User: The target is a DUF1798 domain-containing protein from Staphylococcus auricularis, possibly a single domain of it: MIETLDQLLALLTTMSQTYERAKKEGDFDFFEVVQPFAEKVDQTLDQFKTFNKEVVRLPYMNQTKFDLLIENMKALSVECHFQRTSRKLFTEKLKATHYDLNYIKRNEL

The starting binder is a nanobody: QVQLVESGGGLVQPGRSLRLSCAASGYDVSERVMAWYRQAPGKQRELVASIDPGGTPSYADSVKGRFTISRDNGKNTVYLQMNSLKPEDTAVYYCNVFRSDYWGQGTQVTVSS

In silico complex, binder last:
Amino acid sequence: MIETLDQLLALLTTMSQTYERAKKEGDFDFFEVVQPFAEKVDQTLDQFKTFNKEVVRLPYMNQTKFDLLIENMKALSVECHFQRTSRKLFTEKLKATHYDLNYIKRNEL
Amino acid sequence: QVQLVESGGGLVQPGRSLRLSCAASGYDVSERVMAWYRQAPGKQRELVASIDPGGTPSYADSVKGRFTISRDNGKNTVYLQMNSLKPEDTAVYYCNVFRSDYWGQGTQVTVSS
């Protein structure tokens, strides 16, 4: 589990960097950049889903929060590529996702 | 509660045109990337075209210059205009909210003489 969590946290860092580039330089190409990145995130999320039972048993976790964490990762992975993505909404989702992943990591150690 | 309904498929001769529609309910088609996929018999689904929330289209190389994706937010509908159809375009065409489990049932397109 820790390796998968570290991979998800690294992907969040990449998404933050990608978003700053989109704001400066414009949107990324869908087939050359967005789709391959989204597929990489999906592969890591598929690994993370294998820990569903362990995660939902943690204090303050449940299936709804686990599903939202997955959905937020999927949404961020696409949204980070577009200049018109709201900075406020993107940043709020990114921070919430980062917090949740670190919470899970701390409680698995 | 989300439904995507494809229509506009049919049997046409090579070189002809078809326009596919994807009518959505329970979901705003401008909210995320909308995509058209196709699946020929015995093959995997392939992504054909996408349209992002800002209205920017992208196309697979095999359809560039022949297919046009568009969106009508007022009708909550995504379109695929398919021109200069070839036998290789024969497939079931699916509408999808990109990276979601929301799929239509598909519409058959057959290009044959």

How does it sit on the target?

Model: With each chain numbered sequentially, rather than by an antibody scheme, the binder's Val33, Leu47, Ser50, Asp52 and Ser58 gather around three target loop phenylalanines: Phe30, Phe31 and Phe82. Phe98 and Arg99 in CDR3 reach the target's helices. The binder's Arg32 forms a salt bridge with target Glu71, and the backbone of its Pro53 hydrogen-bonds to target Arg84. All structures and binding outcomes here are computed predictions, and none has been measured.

User: In CDR2, Asp52 rests against the target's Phe82, close to its Asp27. Can p.Asp52Asn be regarded as beneficial for predicted binding?

Model: Yes, it is beneficial, and this variant becomes the working design. Asn52 keeps the Phe82 contact and hydrogen-bonds to Asp27. An amide of nearly the same size probably replaces repulsion between two negative charges with a compatible pairing.

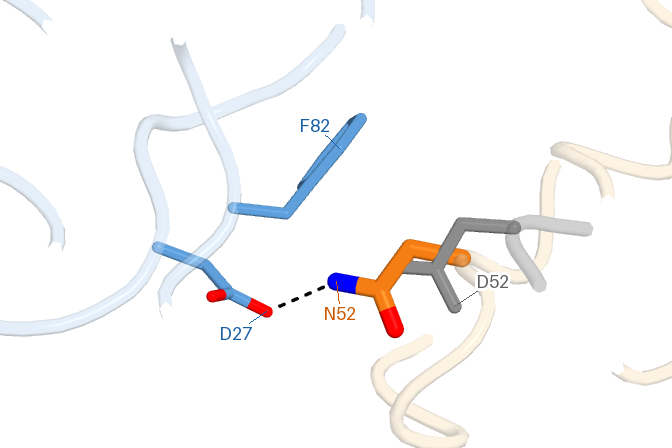
Close-up of p.Asp52Asn with target Asp27 and Phe82, showing the old side chain in gray, the new in orange and target residues in blue. Throughout, dashed lines are the polar contacts of just the one model drawn; the discussion ignores those that don't recur across predictions.

User: Arg99 lies against target Ala38, Lys74 and Val78, forms a salt bridge with Asp42, and hydrogen-bonds to Ser77 and the Lys74 backbone. Tighter or looser after p.Arg99Leu?

Model: Tighter, the predictions say, so the working design takes Leu99. It touches Ala38 and Asp42, while the binder's Val33, Ser58 and Asp101 gain contacts with target Val78, Phe30 and Lys49, respectively. Despite its polar bonds, the long arginine may have been costly to bury or kept the binder from settling.

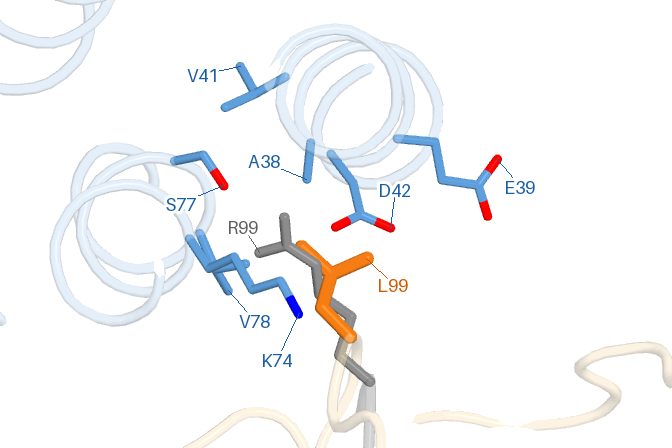
The p.Arg99Leu site with target Ala38, Asp42, Lys74, Ser77 and Val78.

User: Tyr59 in CDR2 only grazes target Phe31. Would you keep the p.Tyr59Phe variant or drop it?

Model: Either way; predicted binding doesn't shift, so the working design retains tyrosine. Phe59 grazes Phe31 too, and binder Asp101 loses its salt bridge to Lys49. The hydroxyl appears to contribute little.

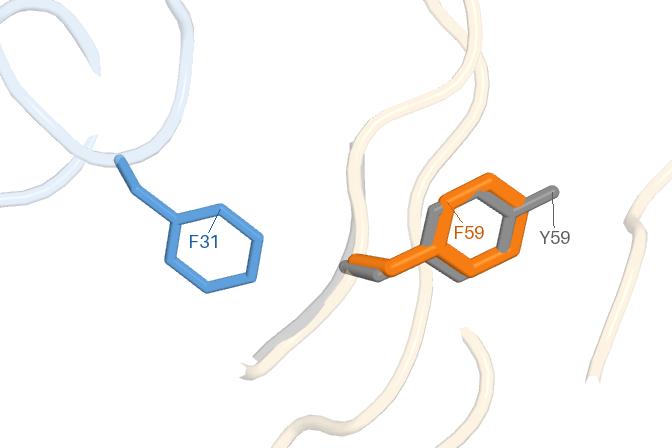
Close-up of p.Tyr59Phe beside target Phe31.

User: The binder's Ser30, in CDR1, brushes target Arg84. Does p.Ser30Thr improve binding?

Model: No, it is predicted to make binding worse, and serine stays. Thr30 brushes Arg84 much as before, while binder Asp101 loses salt bridges to Lys49 and Lys74. The local contacts don't explain the decline.

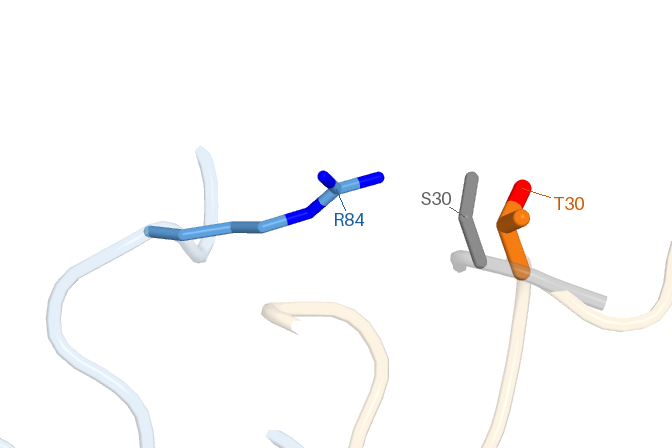
The p.Ser30Thr site with target Arg84.

User: Ser58 in CDR2 nestles against target Phe30 and Phe31. True or false: p.Ser58Val would outperform the working design.

Model: False, it is predicted to underperform by a wide margin and is set aside. The variant has no reliable modelled placement, so its contacts can't be read. Valine might seem suited to aromatic neighbors, but its branched side chain may not fit where serine does.

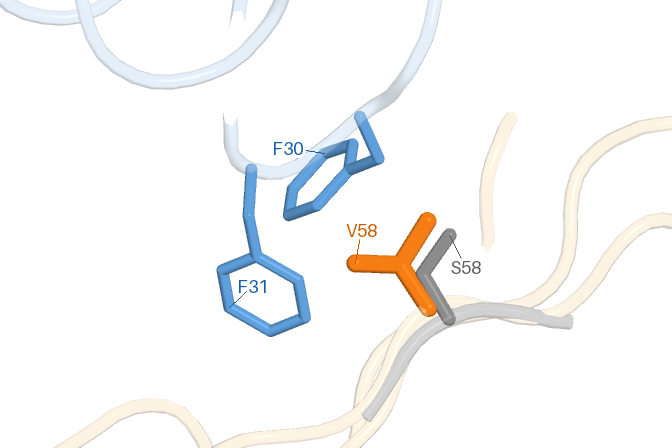
Close-up of p.Ser58Val with target Phe30 and Phe31, the variant overlaid on the earlier design's pose.

User: Gly54 in CDR2 makes no consistent contact with the target. Would you expect p.Gly54Trp to loosen the binder's hold?

Model: No, it greatly tightens the predicted hold, and Trp54 joins Asn52 and Leu99 in the working design. It lies against target Phe82, Arg84 and Thr85, where its broad indole ring probably covers surface that glycine left unused. Binder Arg32, Leu47 and Leu99 also gain contacts with Glu71, Gln35 and Lys74, respectively. The gain comes despite losing the hydrogen bond from Asn52 to Asp27 and both Asp101 salt bridges.

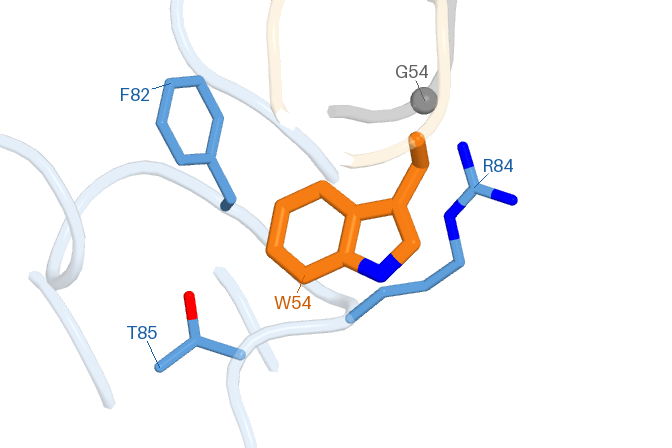
The p.Gly54Trp site with target Phe82, Arg84 and Thr85.

User: Asn52 now just rests against target Phe82. Can p.Asn52Leu be regarded as beneficial?

Model: No, it is predicted to be detrimental, so asparagine remains. Leu52 reaches both Phe30 and Phe82, but binder Val33 loses Phe82 and Trp54 loses Thr85. The bulkier hydrophobic side chain seems to make its extra contact at its neighbors' expense.

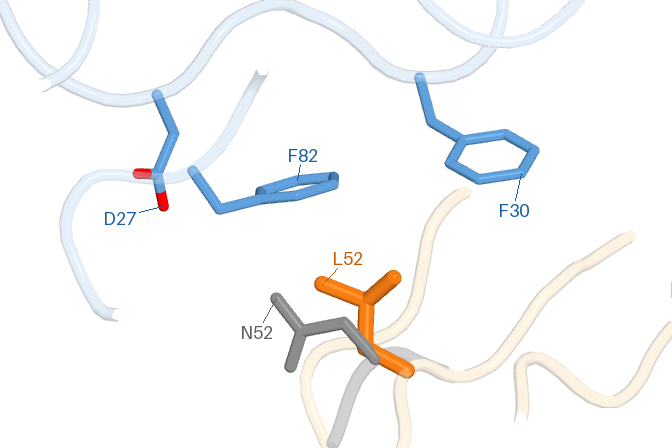
Close-up of p.Asn52Leu among target Asp27, Phe30 and Phe82.

User: Back at Ser58, against target Phe30 and Phe31: tighter or looser after p.Ser58His?

Model: Looser, as modelled, and the working design keeps serine. His58 still touches both rings, but binder Leu99 loses Lys74. With valine also faring badly, the likely lesson is that there is little room here, and extra bulk shifts the binder.

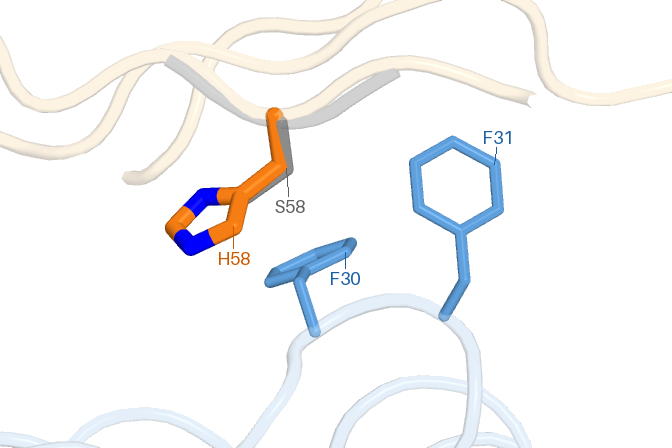
The p.Ser58His site with target Phe30 and Phe31.

User: Tyr59 still has only glancing contact with target Phe31. Keep or drop p.Tyr59Leu?

Model: Either way; computed binding is about the same, and tyrosine stays. Leu59 also skims Phe31, and the salt bridge from binder Arg32 to Glu71 disappears without evident cost. Position 59 appears peripheral, needing neither hydroxyl nor ring.

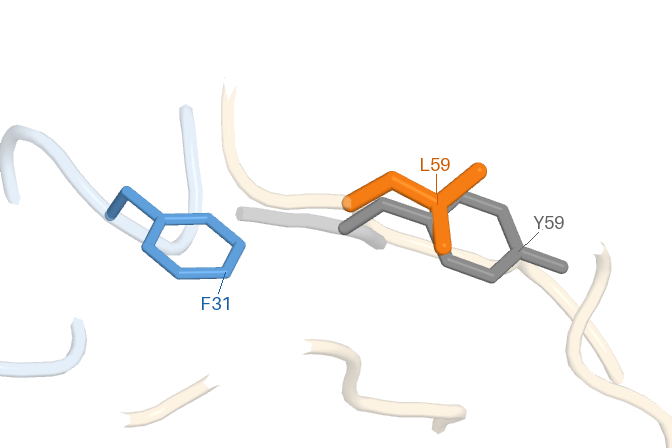
Close-up of p.Tyr59Leu next to target Phe31.

User: Does p.Asn52His, replacing the amide that leans on target Phe82, improve binding?

Model: No, it makes predicted binding much worse and isn't adopted. His52 keeps Phe82, but binder Val33 loses Phe82, Trp54 loses Thr85 and Leu99 loses Lys74. The first two losses echo the leucine variant, suggesting that a larger residue crowds this spot even when it is polar.

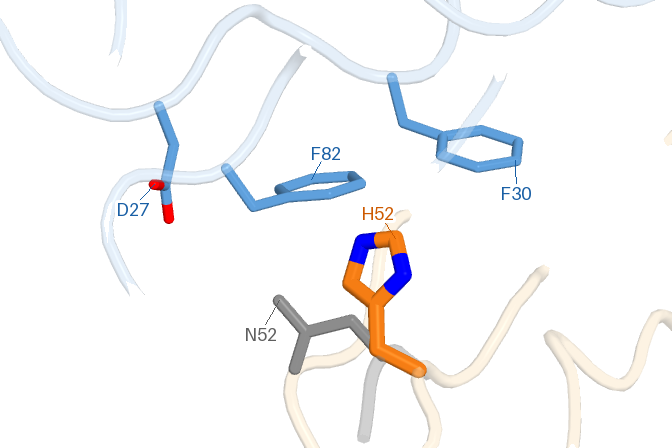
The p.Asn52His site with target Asp27, Phe30 and Phe82.

User: Trp54 covers target Phe82, Arg84 and Thr85. True or false: p.Trp54Ala would outperform the working design.

Model: False, it is expected to fall far short, so tryptophan stays. Ala54 merely skims Asp27 and Arg84, while binder Leu47 loses Gln35 and Leu99 loses Lys74. This suggests that tryptophan's benefit comes from its large surface, and that simply replacing the flexible glycine isn't enough.

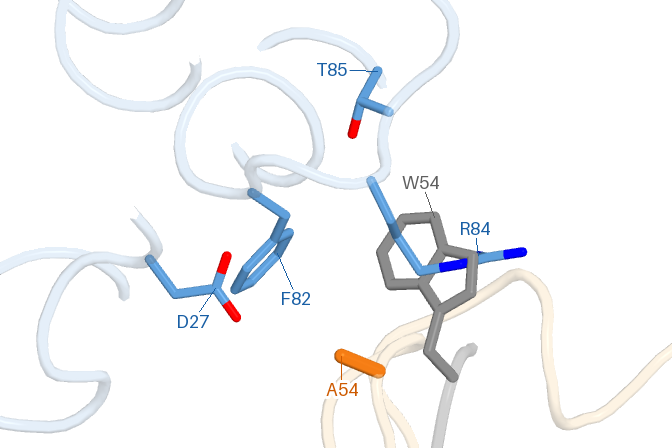
Close-up of p.Trp54Ala with target Asp27, Phe82, Arg84 and Thr85.

User: Phe98 in CDR3 sits among target Phe30, Gln35, Ala38 and Val78. Would you expect p.Phe98Leu to loosen the hold?

Model: Yes, the predicted hold loosens, and phenylalanine is retained. Leu98 keeps Phe30 and Val78 but no longer reaches Gln35 or Ala38, so it probably underfills this largely hydrophobic hollow. Binder Asp101 regains salt bridges with Lys49 and Lys74, though it also approaches the negatively charged Asp42.

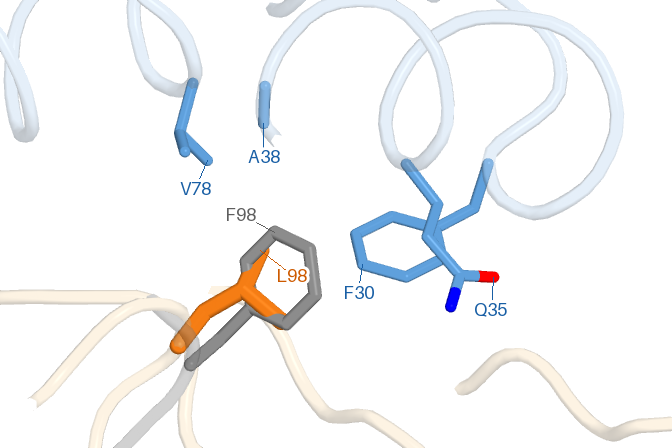
The p.Phe98Leu site with target Phe30, Gln35, Ala38 and Val78.

User: With that same ring spanning target Phe30, Gln35, Ala38 and Val78, can p.Phe98Thr be regarded as beneficial?

Model: No, it is predicted to be severely detrimental and is discarded. Thr98 hardly reaches Phe30 and Val78. Binder Ser58 loses Phe30, Leu99 loses Asp42 and Lys74, and Asp101 behaves as in the previous variant. The decline from phenylalanine to leucine to threonine suggests that this hollow needs hydrophobic bulk.

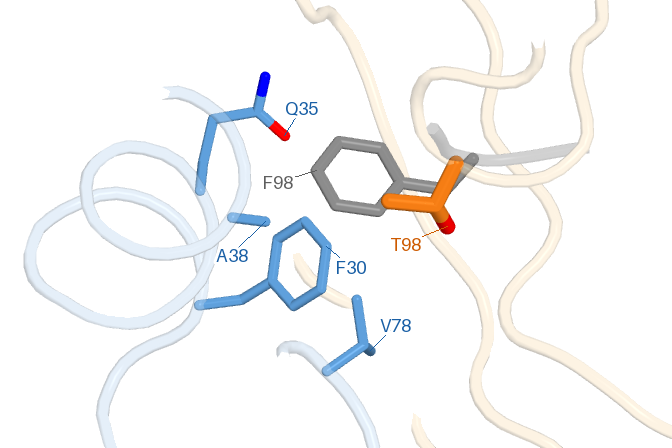
Close-up of p.Phe98Thr among target Phe30, Gln35, Ala38 and Val78.

User: Leu99 now touches target Ala38, Glu39, Asp42 and Lys74, with a backbone hydrogen bond to Lys74. Tighter or looser after p.Leu99Ala?

Model: Neither, really, in the predictions, so leucine stays. Ala99 only brushes Ala38, Lys74 and Val78, while binder Asp101 gains salt bridges to Lys49 and Lys74. Those might compensate, but the tie suggests that the earlier improvement owed more to removing arginine than to adding leucine.

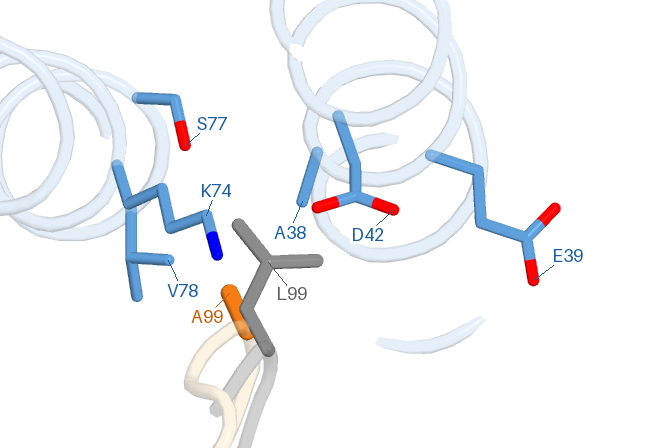
The p.Leu99Ala site with target Ala38, Glu39, Asp42, Lys74 and Val78.

User: Returning to Asn52, against target Phe82, would you keep or drop p.Asn52Glu?

Model: Drop it; predicted binding suffers badly. Glu52 still touches Phe82 but puts a negative charge near Asp27, and binder Leu99 loses Lys74. It probably combines the original aspartate's repulsion with the drawback of a larger side chain.

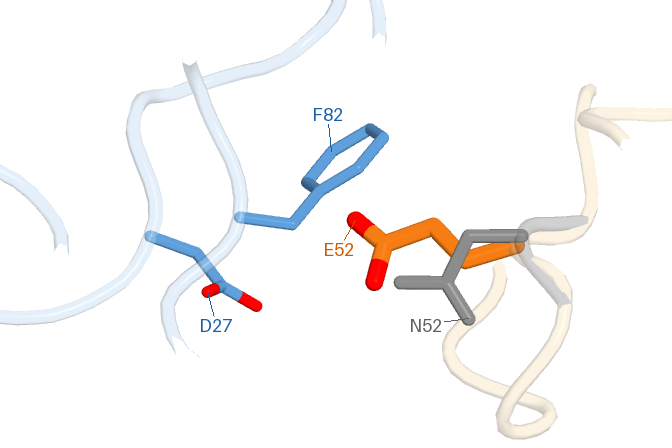
Close-up of p.Asn52Glu with target Asp27 and Phe82.

User: Arg32 in CDR1 forms a salt bridge with target Glu71. Does p.Arg32Lys improve binding?

Model: No, it's roughly neutral as computed, and the working design keeps arginine. Lys32 preserves the positive charge but finds no lasting partner. The bridge seems dispensable, consistent with its harmless loss in the p.Tyr59Leu variant.

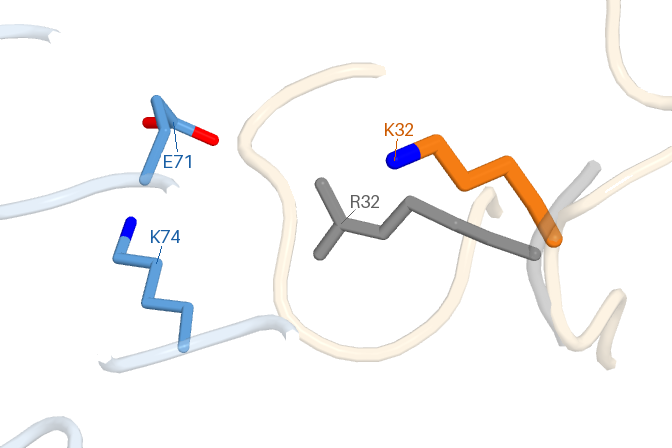
The p.Arg32Lys site with target Glu71 and Lys74.

User: Trp54 lies across target Phe82, Arg84 and Thr85. True or false: p.Trp54Asp would outperform the working design.

Model: False, it is predicted to do far worse, and tryptophan remains. Asp54 might have paired with Arg84, but instead gives up the ring's contacts and sits near the like-charged Asp27. Binder Arg32, Leu47 and Leu99 lose Glu71, Gln35 and Lys74, respectively, although Asp101 regains its salt bridges. Lost surface and repulsion probably both contribute.

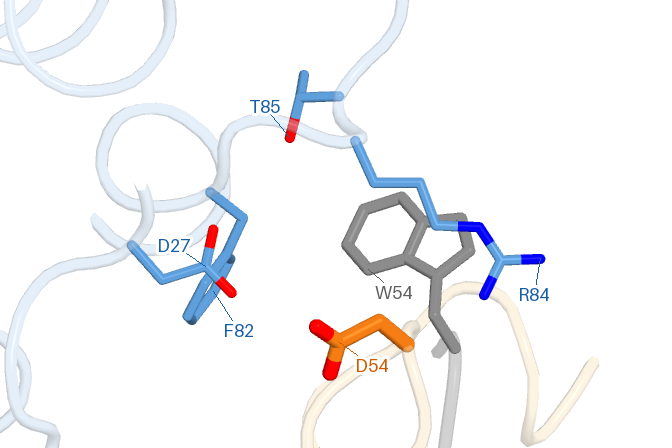
Close-up of p.Trp54Asp with target Asp27, Phe82, Arg84 and Thr85.

User: Which design comes out best overall?

Model: The one carrying p.Asp52Asn, p.Gly54Trp and p.Arg99Leu, which has a confidently modelled interface and is predicted to bind far better than the start: QVQLVESGGGLVQPGRSLRLSCAASGYDVSERVMAWYRQAPGKQRELVASINPWGTPSYADSVKGRFTISRDNGKNTVYLQMNSLKPEDTAVYYCNVFLSDYWGQGTQVTVSS

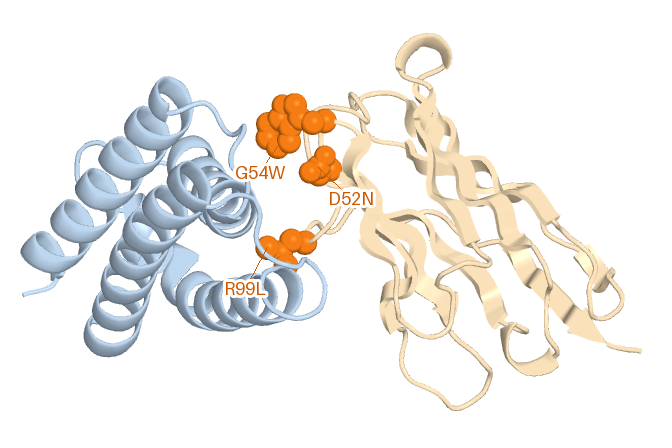
The whole final complex, with the target pale blue, the binder pale orange and side chains that differ from the start as orange spheres.

User: What does this target want from a binder?

Model: The predictions favor large aromatic side chains at two binder positions: Trp54 over the target's Phe82, Arg84 and Thr85, and Phe98 among its Phe30, Gln35, Ala38 and Val78. Binder Val33, Leu47, Ser50 and Ala60 also meet the target's phenylalanines, though no mutation tests them.

Nearby, compact polar residues are preferred: neutral asparagine at binder position 52 and serine at 58. Serine also beats threonine at 30, for unclear reasons. At 99, uncharged leucine or alanine serves, and arginine is less favored. Position 59 tolerates phenylalanine or leucine, and 32 tolerates lysine.

The predictions argue against shrinking either aromatic anchor, enlarging 52 or 58, and placing an acidic residue near the target's Asp27. Salt bridges are a poor guide here, since they come and go without tracking predicted binding, while a close fit around the target's phenylalanines appears to matter most.